# Reshaping a minibinder against a transcriptional repressor

A phenylalanine sits on one of the target's helices, with an isoleucine beside it, a leucine nearby and charged side chains around the edges. This site belongs to a transcriptional repressor, possibly just one domain of it, and a 67-residue minibinder is modelled with its strands lying across it. All structures and outcomes here are computational predictions rather than measurements, and only experiments could confirm them.

Target sequence: MTTKKSIQPAYEETISHNGHRLTPQRREVYNVLLADRDHPTATEVFIRAKQRIPAISLATVYNCLETLVECGLAKQVNVEREATRYCPNLSDHGHFVCESCGIVSDIPVAKGGSLTRFFKVPSGFNINHSEITLRGTCPACKTTPQNKT

Starting binder: SMQEFLIMRRGRLRPERIDSSQIRSLSEPELERDRRGQAFYVFQAELASGESRPALQDLNGRAPRLQ

Folding the sequences together gives this model.
Amino acid sequence: MTTKKSIQPAYEETISHNGHRLTPQRREVYNVLLADRDHPTATEVFIRAKQRIPAISLATVYNCLETLVECGLAKQVNVEREATRYCPNLSDHGHFVCESCGIVSDIPVAKGGSLTRFFKVPSGFNINHSEITLRGTCPACKTTPQNKT
Amino acid sequence: SMQEFLIMRRGRLRPERIDSSQIRSLSEPELERDRRGQAFYVFQAELASGESRPALQDLNGRAPRLQ
């Protein structure tokens, strides 16, 4: 057991609690989200899952992702005018998007804080959810110097 | 004519475009359709490196844009 790349025990409980069967296809889709934590699109998930499960269809991948979101095991990440991406991190966090290579990364909230502390929230507002996207250049792209002639 | 495919190499974070010169063999294609209705072929490709990877191609022989 401990020698496998395994899904947390909460996965099986969460899927079953929500009335869904445990299938190899859905487990592989979830494993794809966890492996690189790079917020893939559904079709990117499909390419990766097809490597391990050659018979998997894109329709199955969409259905698996929808179930994972319904069960609270993944969240949709919507970047304006781009395909939906999927994030398995359930904690409060922001997302960084590299404008050069397109990688999407989690940005944790600073210790002991919430995203709302960076804003003057009007009195009486209750904030149940925050989403922040930071855009810029990732470390790998920063190390690529420009040629000048 | 240029035959192009989209693949995901081991350890890479983004899909990569390759051409037929990098492919030793292809399976029979499967036809898939994304949620926007765009169709594409999926092959199992043996790469020149010896790796076997899914390879995607649109109906015009080019690497598709994925959703």
């Amino acid at each position: 057991m401990t020698t496998k790349k395994s899904i947390q025990p909460a996965y099986e409980e969460t899927i079953s609690h929500n009335g869904h069967r445990l299938t190899p296809q859905r487990r592989e889709v979830y494993n794809v989200l966890l492996a690189d934590r790079d917020h893939p699109t559904a079709t990117e998930v499909f390419i990766r899952a097809k490597q391990r499960i050659p018979a998997i269809s894109l329709a199955t991948v969409y259905n698996c992702l929808e179930t994972l979101v319904e069960c609270g095991l993944a969240k949709q990440v919507n970047v304006e005018r781009e395909a939906t991406r999927y994030c398995p991190n359930l904690s409060d966090h922001g997302h960084f998007v590299c404008e050069s290579c397109g990688i999407v990364s989690d940005i944790p909230v600073a210790k002991g804080g919430s995203l709302t502390r960076f804003f003057k929230v009007p009195s009486g507002f209750n904030i149940n959810h925050s989403e922040i996207t930071l855009r810029g250049t990732c470390p790998a792209c920063k190390t690529t110097p420009q040629n000048k002639t | 004519s240029m035959q192009e495919f989209l693949i995901m190499r081991r350890g890479r974070l983004r899909p990569e475009r390759i051409d037929s010169s990098q492919i030793r063999s292809l399976s029979e294609p499967e036809l898939e359709r994304d949620r926007r209705g765009q169709a594409f072929y999926v092959f199992q490709a043996e790469l020149a490196s010896g790796e076997s990877r899914p390879a995607l191609q649109d109906l015009n022989g080019r690497a598709p844009r994925l959703q």

Each mutant is built on the incumbent, the best design so far, and compared with it. Residues belong to the binder unless marked as the target's.

## 1. E32T + F40Y + P54K

These strand residues all face the site. E32 lies against target F46 and S57 and hydrogen-bonds to the backbone of target L58. F40 also rests on that leucine, while P54 meets target K50 and Q51.

The mutant ranks far lower, with no reliable binding arrangement. A shortened side chain at 32 or a lysine beside target K50 could be responsible, but the effects cannot be separated.

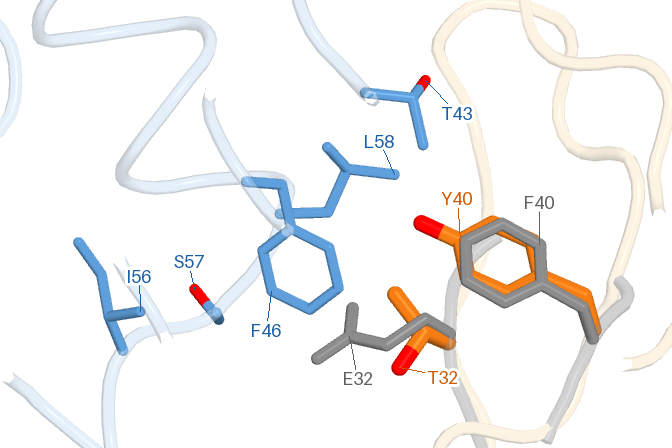
E32T and F40Y are overlaid on the earlier pose near target F46, S57 and L58, with old side chains gray, new ones orange and target residues blue. Only one of the repeated predictions is pictured each time, with dashes for its possible hydrogen bonds; the text goes by what most predictions agree on, which may be fewer bonds.

## 2. P54Q

Here only the proline against target K50 and Q51 is replaced. Predicted binding is much weaker, and the model cannot place the binder with confidence. A flexible, polar glutamine may be a poor substitute for a compact ring lying on the target's helix.

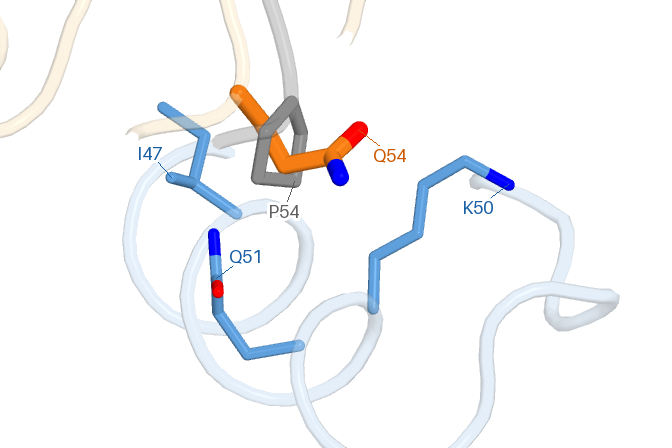
P54Q is shown with target I47, K50 and Q51.

## 3. P15D + E32K + R35T

P15 rests on target E44, and E32 bonds to the target's L58 backbone. The loop residue R35 lies on target Y62, hydrogen-bonds to it through its own backbone and forms a salt bridge with target E66.

Together the changes are predicted to be strongly deleterious, leaving no dependable pose. Each is suspect: aspartate puts negative charge near a glutamate, lysine's charged side chain cannot accept a hydrogen bond, and threonine cannot form a salt bridge.

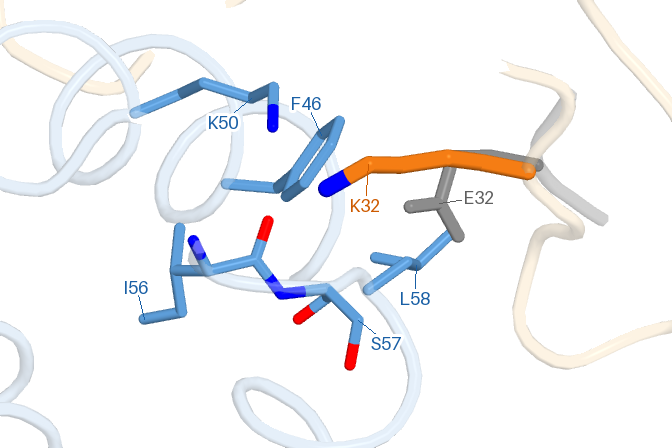
E32K is overlaid on the earlier pose beside target F46, K50, S57 and L58.

## 4. D34R + L66Y

D34 only grazes target L58 and Y62, whereas L66, in the binder's tail, sits against target T43. This pair ranks far below the incumbent, and its placement is uncertain. Both replacements are larger and one reverses a charge, so crowding or altered electrostatics may contribute.

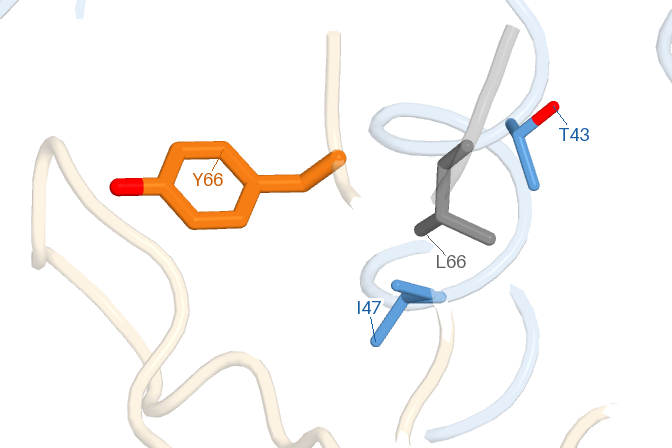
L66Y is overlaid on the earlier pose near target T43 and I47.

## 5. F40H

F40 makes a hydrophobic contact with target L58. With histidine there, the binder is predicted to bind much more weakly and has no convincing pose. The smaller, more polar ring is probably a poorer partner for leucine.

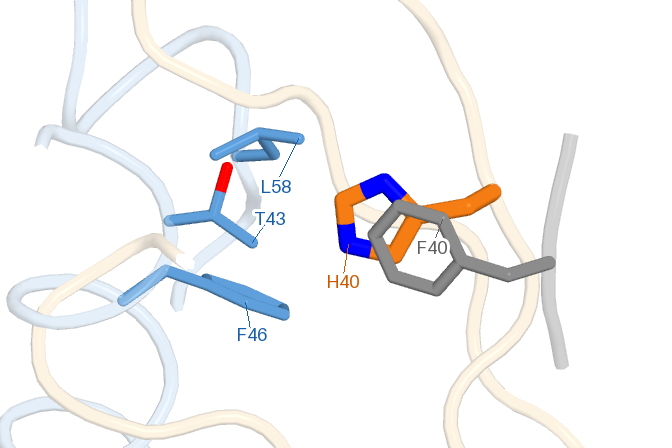
F40H is overlaid on the earlier pose among target T43, F46 and L58.

## 6. S52R

S52, on the same strand as P54, hydrogen-bonds through its backbone to target Q51. The change is predicted to be beneficial, and R52 is carried forward. The arginine merely brushes target Q51 and the hydrogen bond is gone, so the contacts do not explain the gain.

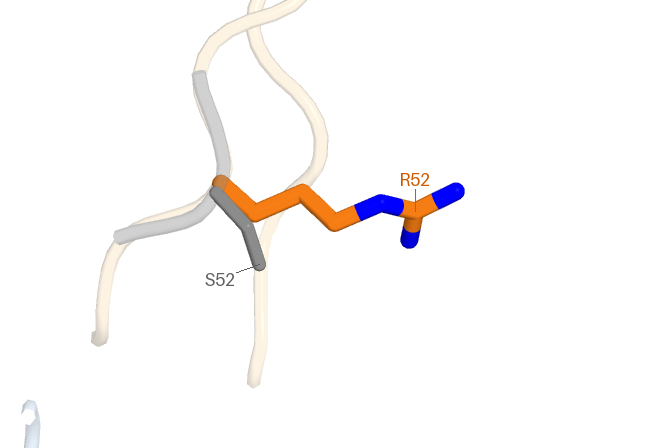
S52R is shown with no target residue close enough to draw.

## 7. R35K + Q44E

R35 engages target Y62 and E66, while the strand residue Q44 lightly touches target K50. The mutant ranks far lower and yields no trustworthy complex. On charge alone it looks reasonable, keeping a cation at 35 and offering an acid to a lysine. Arginine's flat guanidinium group may matter against tyrosine, though Q44E could equally be the cause.

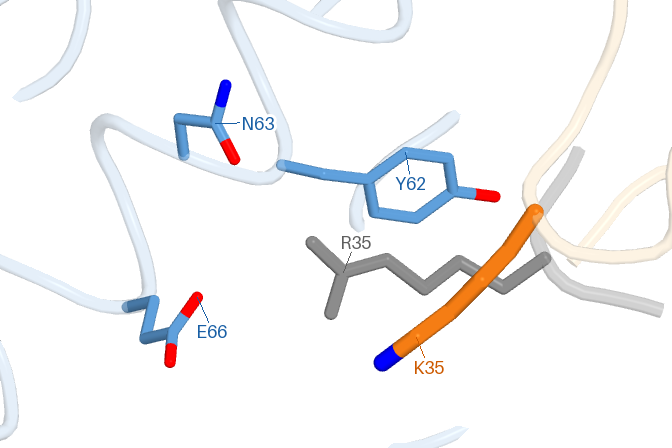
R35K is shown with target Y62, N63 and E66.

## 8. I7E + F40L + L56N

In the incumbent, F40 lies against target F46 and L58. L56 rests on target I47, which I7 just reaches. Predicted binding is far weaker, without a settled pose. Losing an aromatic ring and making two hydrophobic side chains polar plausibly leaves this nonpolar patch poorly covered.

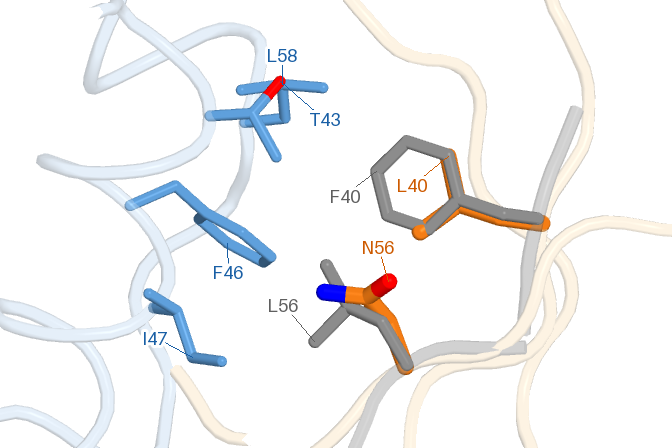
F40L and L56N are overlaid on the earlier pose near target T43, F46, I47 and L58.

## 9. M8Y

M8, on the first strand, leans against target I47 and R48. This single change is predicted to be strongly deleterious, and the binder's position becomes unreliable. A rigid ring may be harder to fit than methionine in this background, but there are no dependable contacts to check that against.

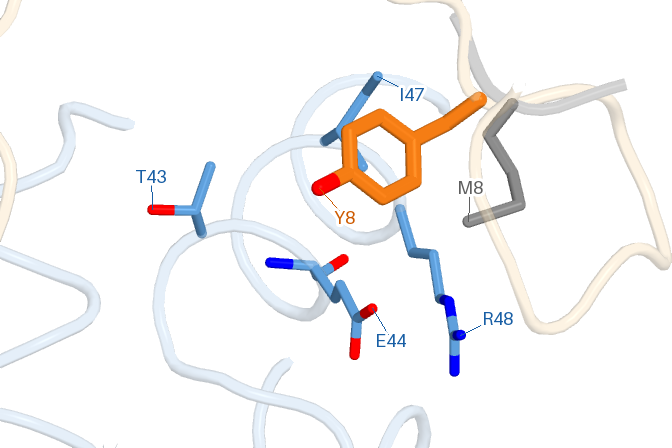
M8Y is overlaid on the earlier pose by target T43, E44, I47 and R48.

## 10. E32T

E32 now lies along target F46, S57 and L58, with its hydrogen bond to the leucine's backbone. The mutant ranks lower. T32 keeps only a glancing contact with target L58. Threonine appears too short to both cover the target's phenylalanine and reach that backbone.

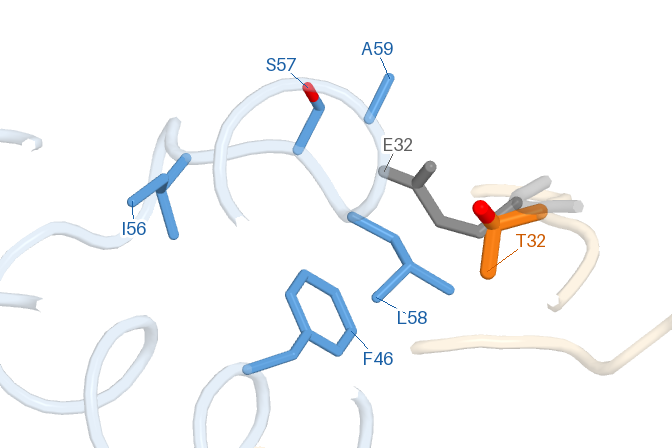
E32T is shown with target F46, I56, S57, L58 and A59.

## 11. I7T + P54E + L56E

I7 skims target I47, L56 sits against it, and P54 meets target K50 and Q51. The combination is predicted to bind far more weakly, and no credible pose emerges. Any attraction to the target's lysine may be outweighed by placing carboxylates near an isoleucine.

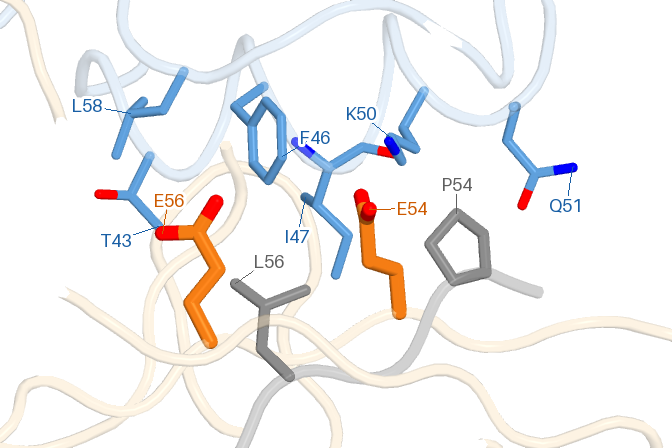
P54E and L56E are overlaid on the earlier pose near target F46, I47, K50 and Q51.

## 12. M8Y + Q67W

M8 contacts target I47 and R48. Q67, the last residue, makes backbone hydrogen bonds with target T41 and T43. This mutant ranks higher and becomes the incumbent, adding Y8 and W67 to R52.

Y8 keeps methionine's contacts and adds a hydrogen bond to target R48. W67 instead pairs backbone to backbone with target A83. R65 gains a salt bridge with target E82, R36 meets target A83, F40 reaches target T43, and R14 no longer sits near the like-charged target R85. E32 loses touch with target S57.

M8Y alone ranks far lower in the same background, so Q67W makes the difference, perhaps by resettling the tail. Whether Q67W would help without Y8 is untested.

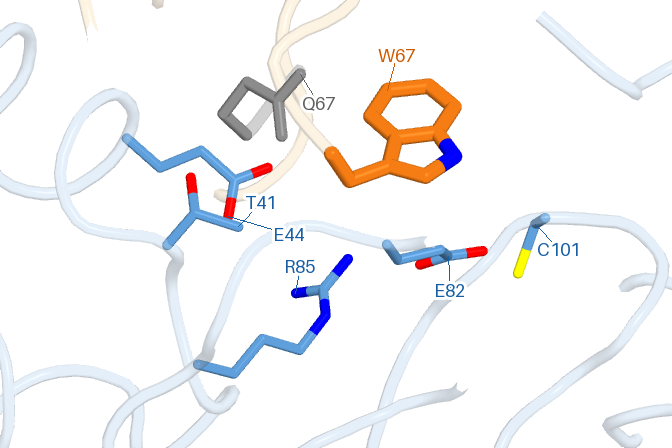
Q67W is shown near target T41, E44, E82, R85 and C101, with the old binder overlaid on the new pose.

## 13. E32D + R35L + P54E

E32 covers target F46 and L58, R35 engages target Y62 and E66, and P54 now touches target I47 as well as K50 and Q51. The mutant ranks far below the incumbent, with no well-defined complex. Shorter reach at 32, a lost salt bridge at 35 and a charge beside isoleucine are all possible causes.

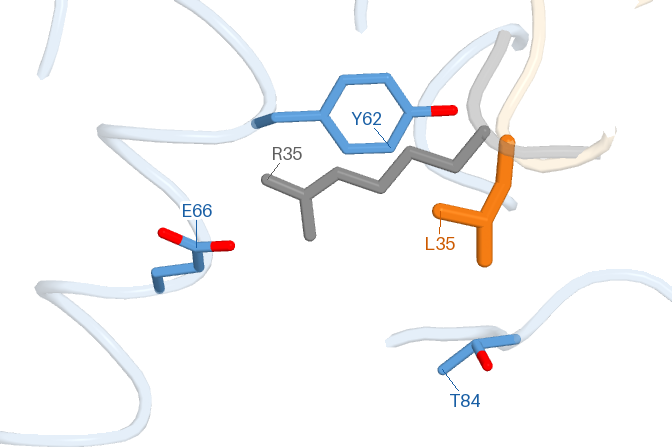
R35L is overlaid on the earlier pose near target Y62, E66 and T84.

## 14. E32H + R53V + P54W

E32 lies on target F46 and L58, R53 on target Q51, and P54 on target I47, K50 and Q51. Predicted binding is weaker.

H32 retains only target F46, V53 makes no lasting contact, and W54 rests on target I47 and K50. Y8 also lets go of target R48, and R36 of target A83. These losses may outweigh whatever the tryptophan offers.

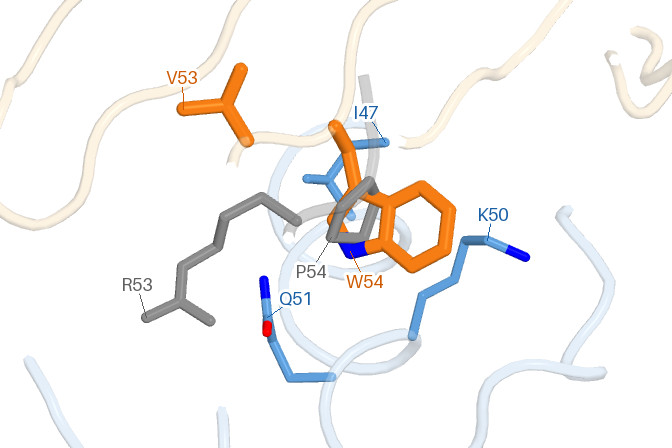
P54W and R53V are shown with target I47, K50 and Q51.

## 15. A45I + P54W

The strand residue A45 has no persistent target contact, while P54 sits on target I47, K50 and Q51. The pair is predicted to be strongly deleterious.

W54 keeps those contacts and adds hydrogen bonds with the target's K50 backbone and Q51, while I45 stays off the target. However, the binder shifts: R65 pairs with target E44, W67 meets target R48, and Y8 loses both target I47 and R48. A richer local contact can evidently come with a poorer overall fit.

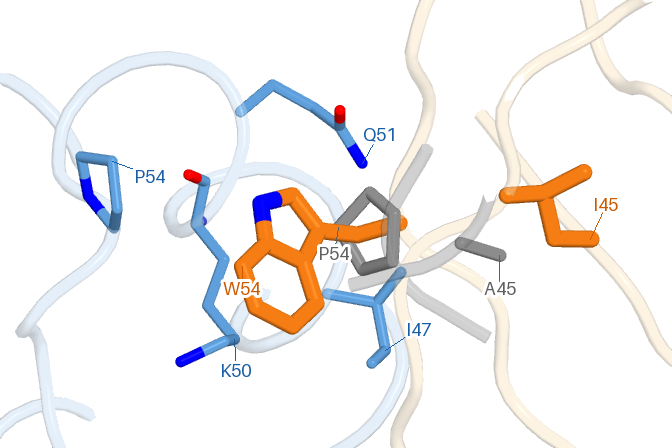
P54W and A45I are shown with target I47, K50, Q51 and P54.

## 16. S25V + E32H

S25 lies in a loop with no regular target contact, and E32 covers target F46 and L58. The mutant ranks much lower.

V25 remains off the target, and H32 again holds only target F46. The binder moves, bringing V42 onto target I47 but separating L13 from target D36 and breaking the Y8 bond to target R48 and the R65 bridge to target E82. Histidine's failure to reach target L58 is a plausible cause, though it is not isolated.

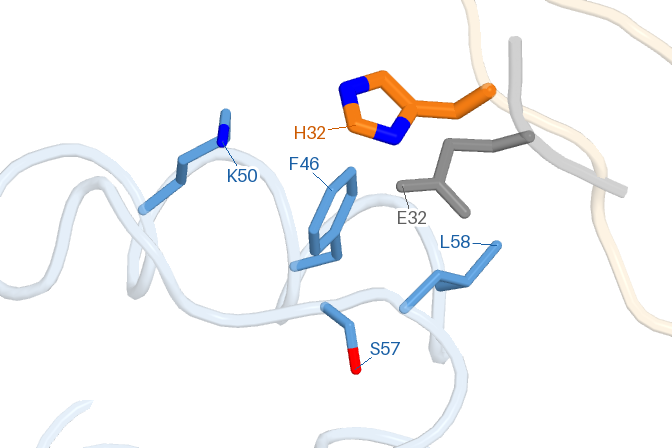
E32H is shown with target F46, K50, S57 and L58.

## 17. S25V + E32H + A39P

The same pair is joined by a change at A39, a strand residue next to F40. Of the three original residues, only E32 holds steadily to the target, at F46 and L58. Predicted binding is far weaker than the incumbent's, and the pose is unresolved. Proline lacks a backbone NH and may disturb the strand, compounding any cost at 32.

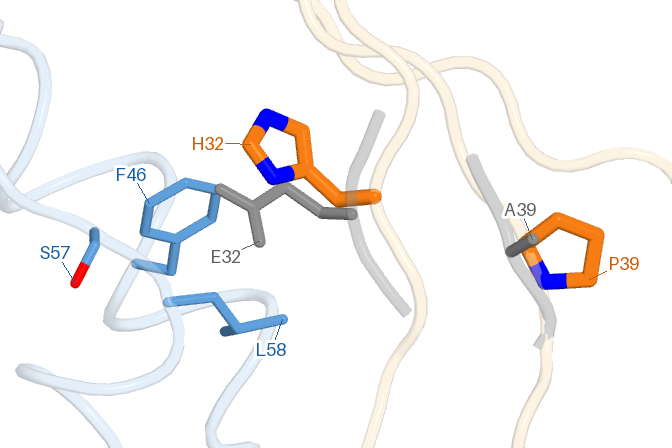
E32H and A39P are shown with target F46, S57 and L58.

## 18. I23G + S25V + P54W

I23 and S25 are loop residues without stable target contacts, and P54 rests on target I47, K50 and Q51. This mutant is predicted to bind more tightly, and all three changes are kept.

W54 lies on target I47 and K50, while G23 and V25 stay clear of the target. The binder shifts, so that G11's backbone hydrogen-bonds to target R48, and R12 bonds to the target's D38 backbone and forms a salt bridge with target E44. L13, R36 and F40 leave target D36, A83 and T43, respectively.

The loop changes may favor this placement indirectly. P54W and S25V each also occur in lower-ranked mutants, so their value seems to depend on context, and no single change can take the credit.

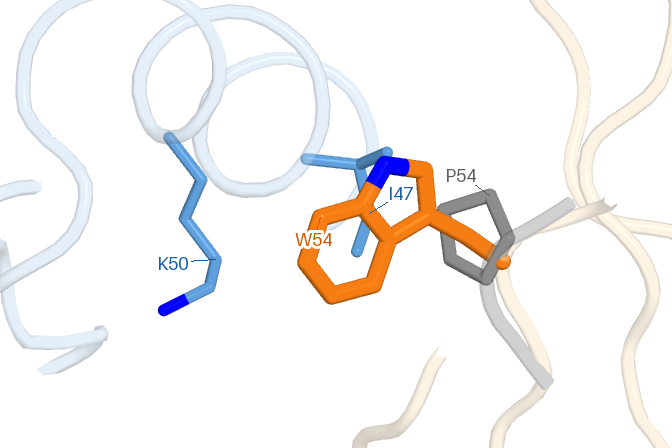
P54W is shown with target I47 and K50, with the old binder overlaid on the new pose.

## The final design

The best design overall carries M8Y + I23G + S25V + S52R + P54W + Q67W. It ranks far above the starting binder, and its interface is predicted with confidence.

Final binder: SMQEFLIYRRGRLRPERIDSSQGRVLSEPELERDRRGQAFYVFQAELASGERRWALQDLNGRAPRLW

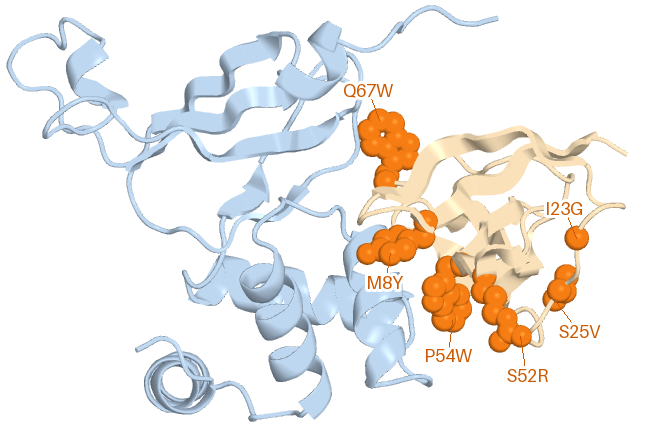
The final complex shows the target in pale blue and the binder in pale orange, with side chains that differ from the start as orange spheres.

## What this target wants from a binder

The predictions favor nonpolar cover for target F46, I47 and L58. Keep the aromatic F40 on the leucine, with V42 on the phenylalanine. Position 32 is best served by glutamate, which is long enough to lie across that phenylalanine and hydrogen-bond to the target's L58 backbone. At 54, a ring that rests on target I47 and K50 is favored: proline, or tryptophan in a suitable background.

Around this core, the modelled interface uses side chains that combine packing with polar bonding. R35 lies on target Y62, and Y8 covers target I47 while bonding to target R48, although that tyrosine is favored only alongside W67. In the final pose, W67 rests on target R81, E82 and A83, and L13 and L66 meet target T43. E30 and R12 supply opposite charges for target K50 and E44.

The predictions argue against threonine at 32, histidine at 40 and glutamine at 54, each tested alone. Evidence from combined changes also discourages other replacements for E32, replacing R35, and putting polar residues at 7 and 56 near target I47. Judge each change in the whole complex, because a new contact in one place can accompany losses elsewhere.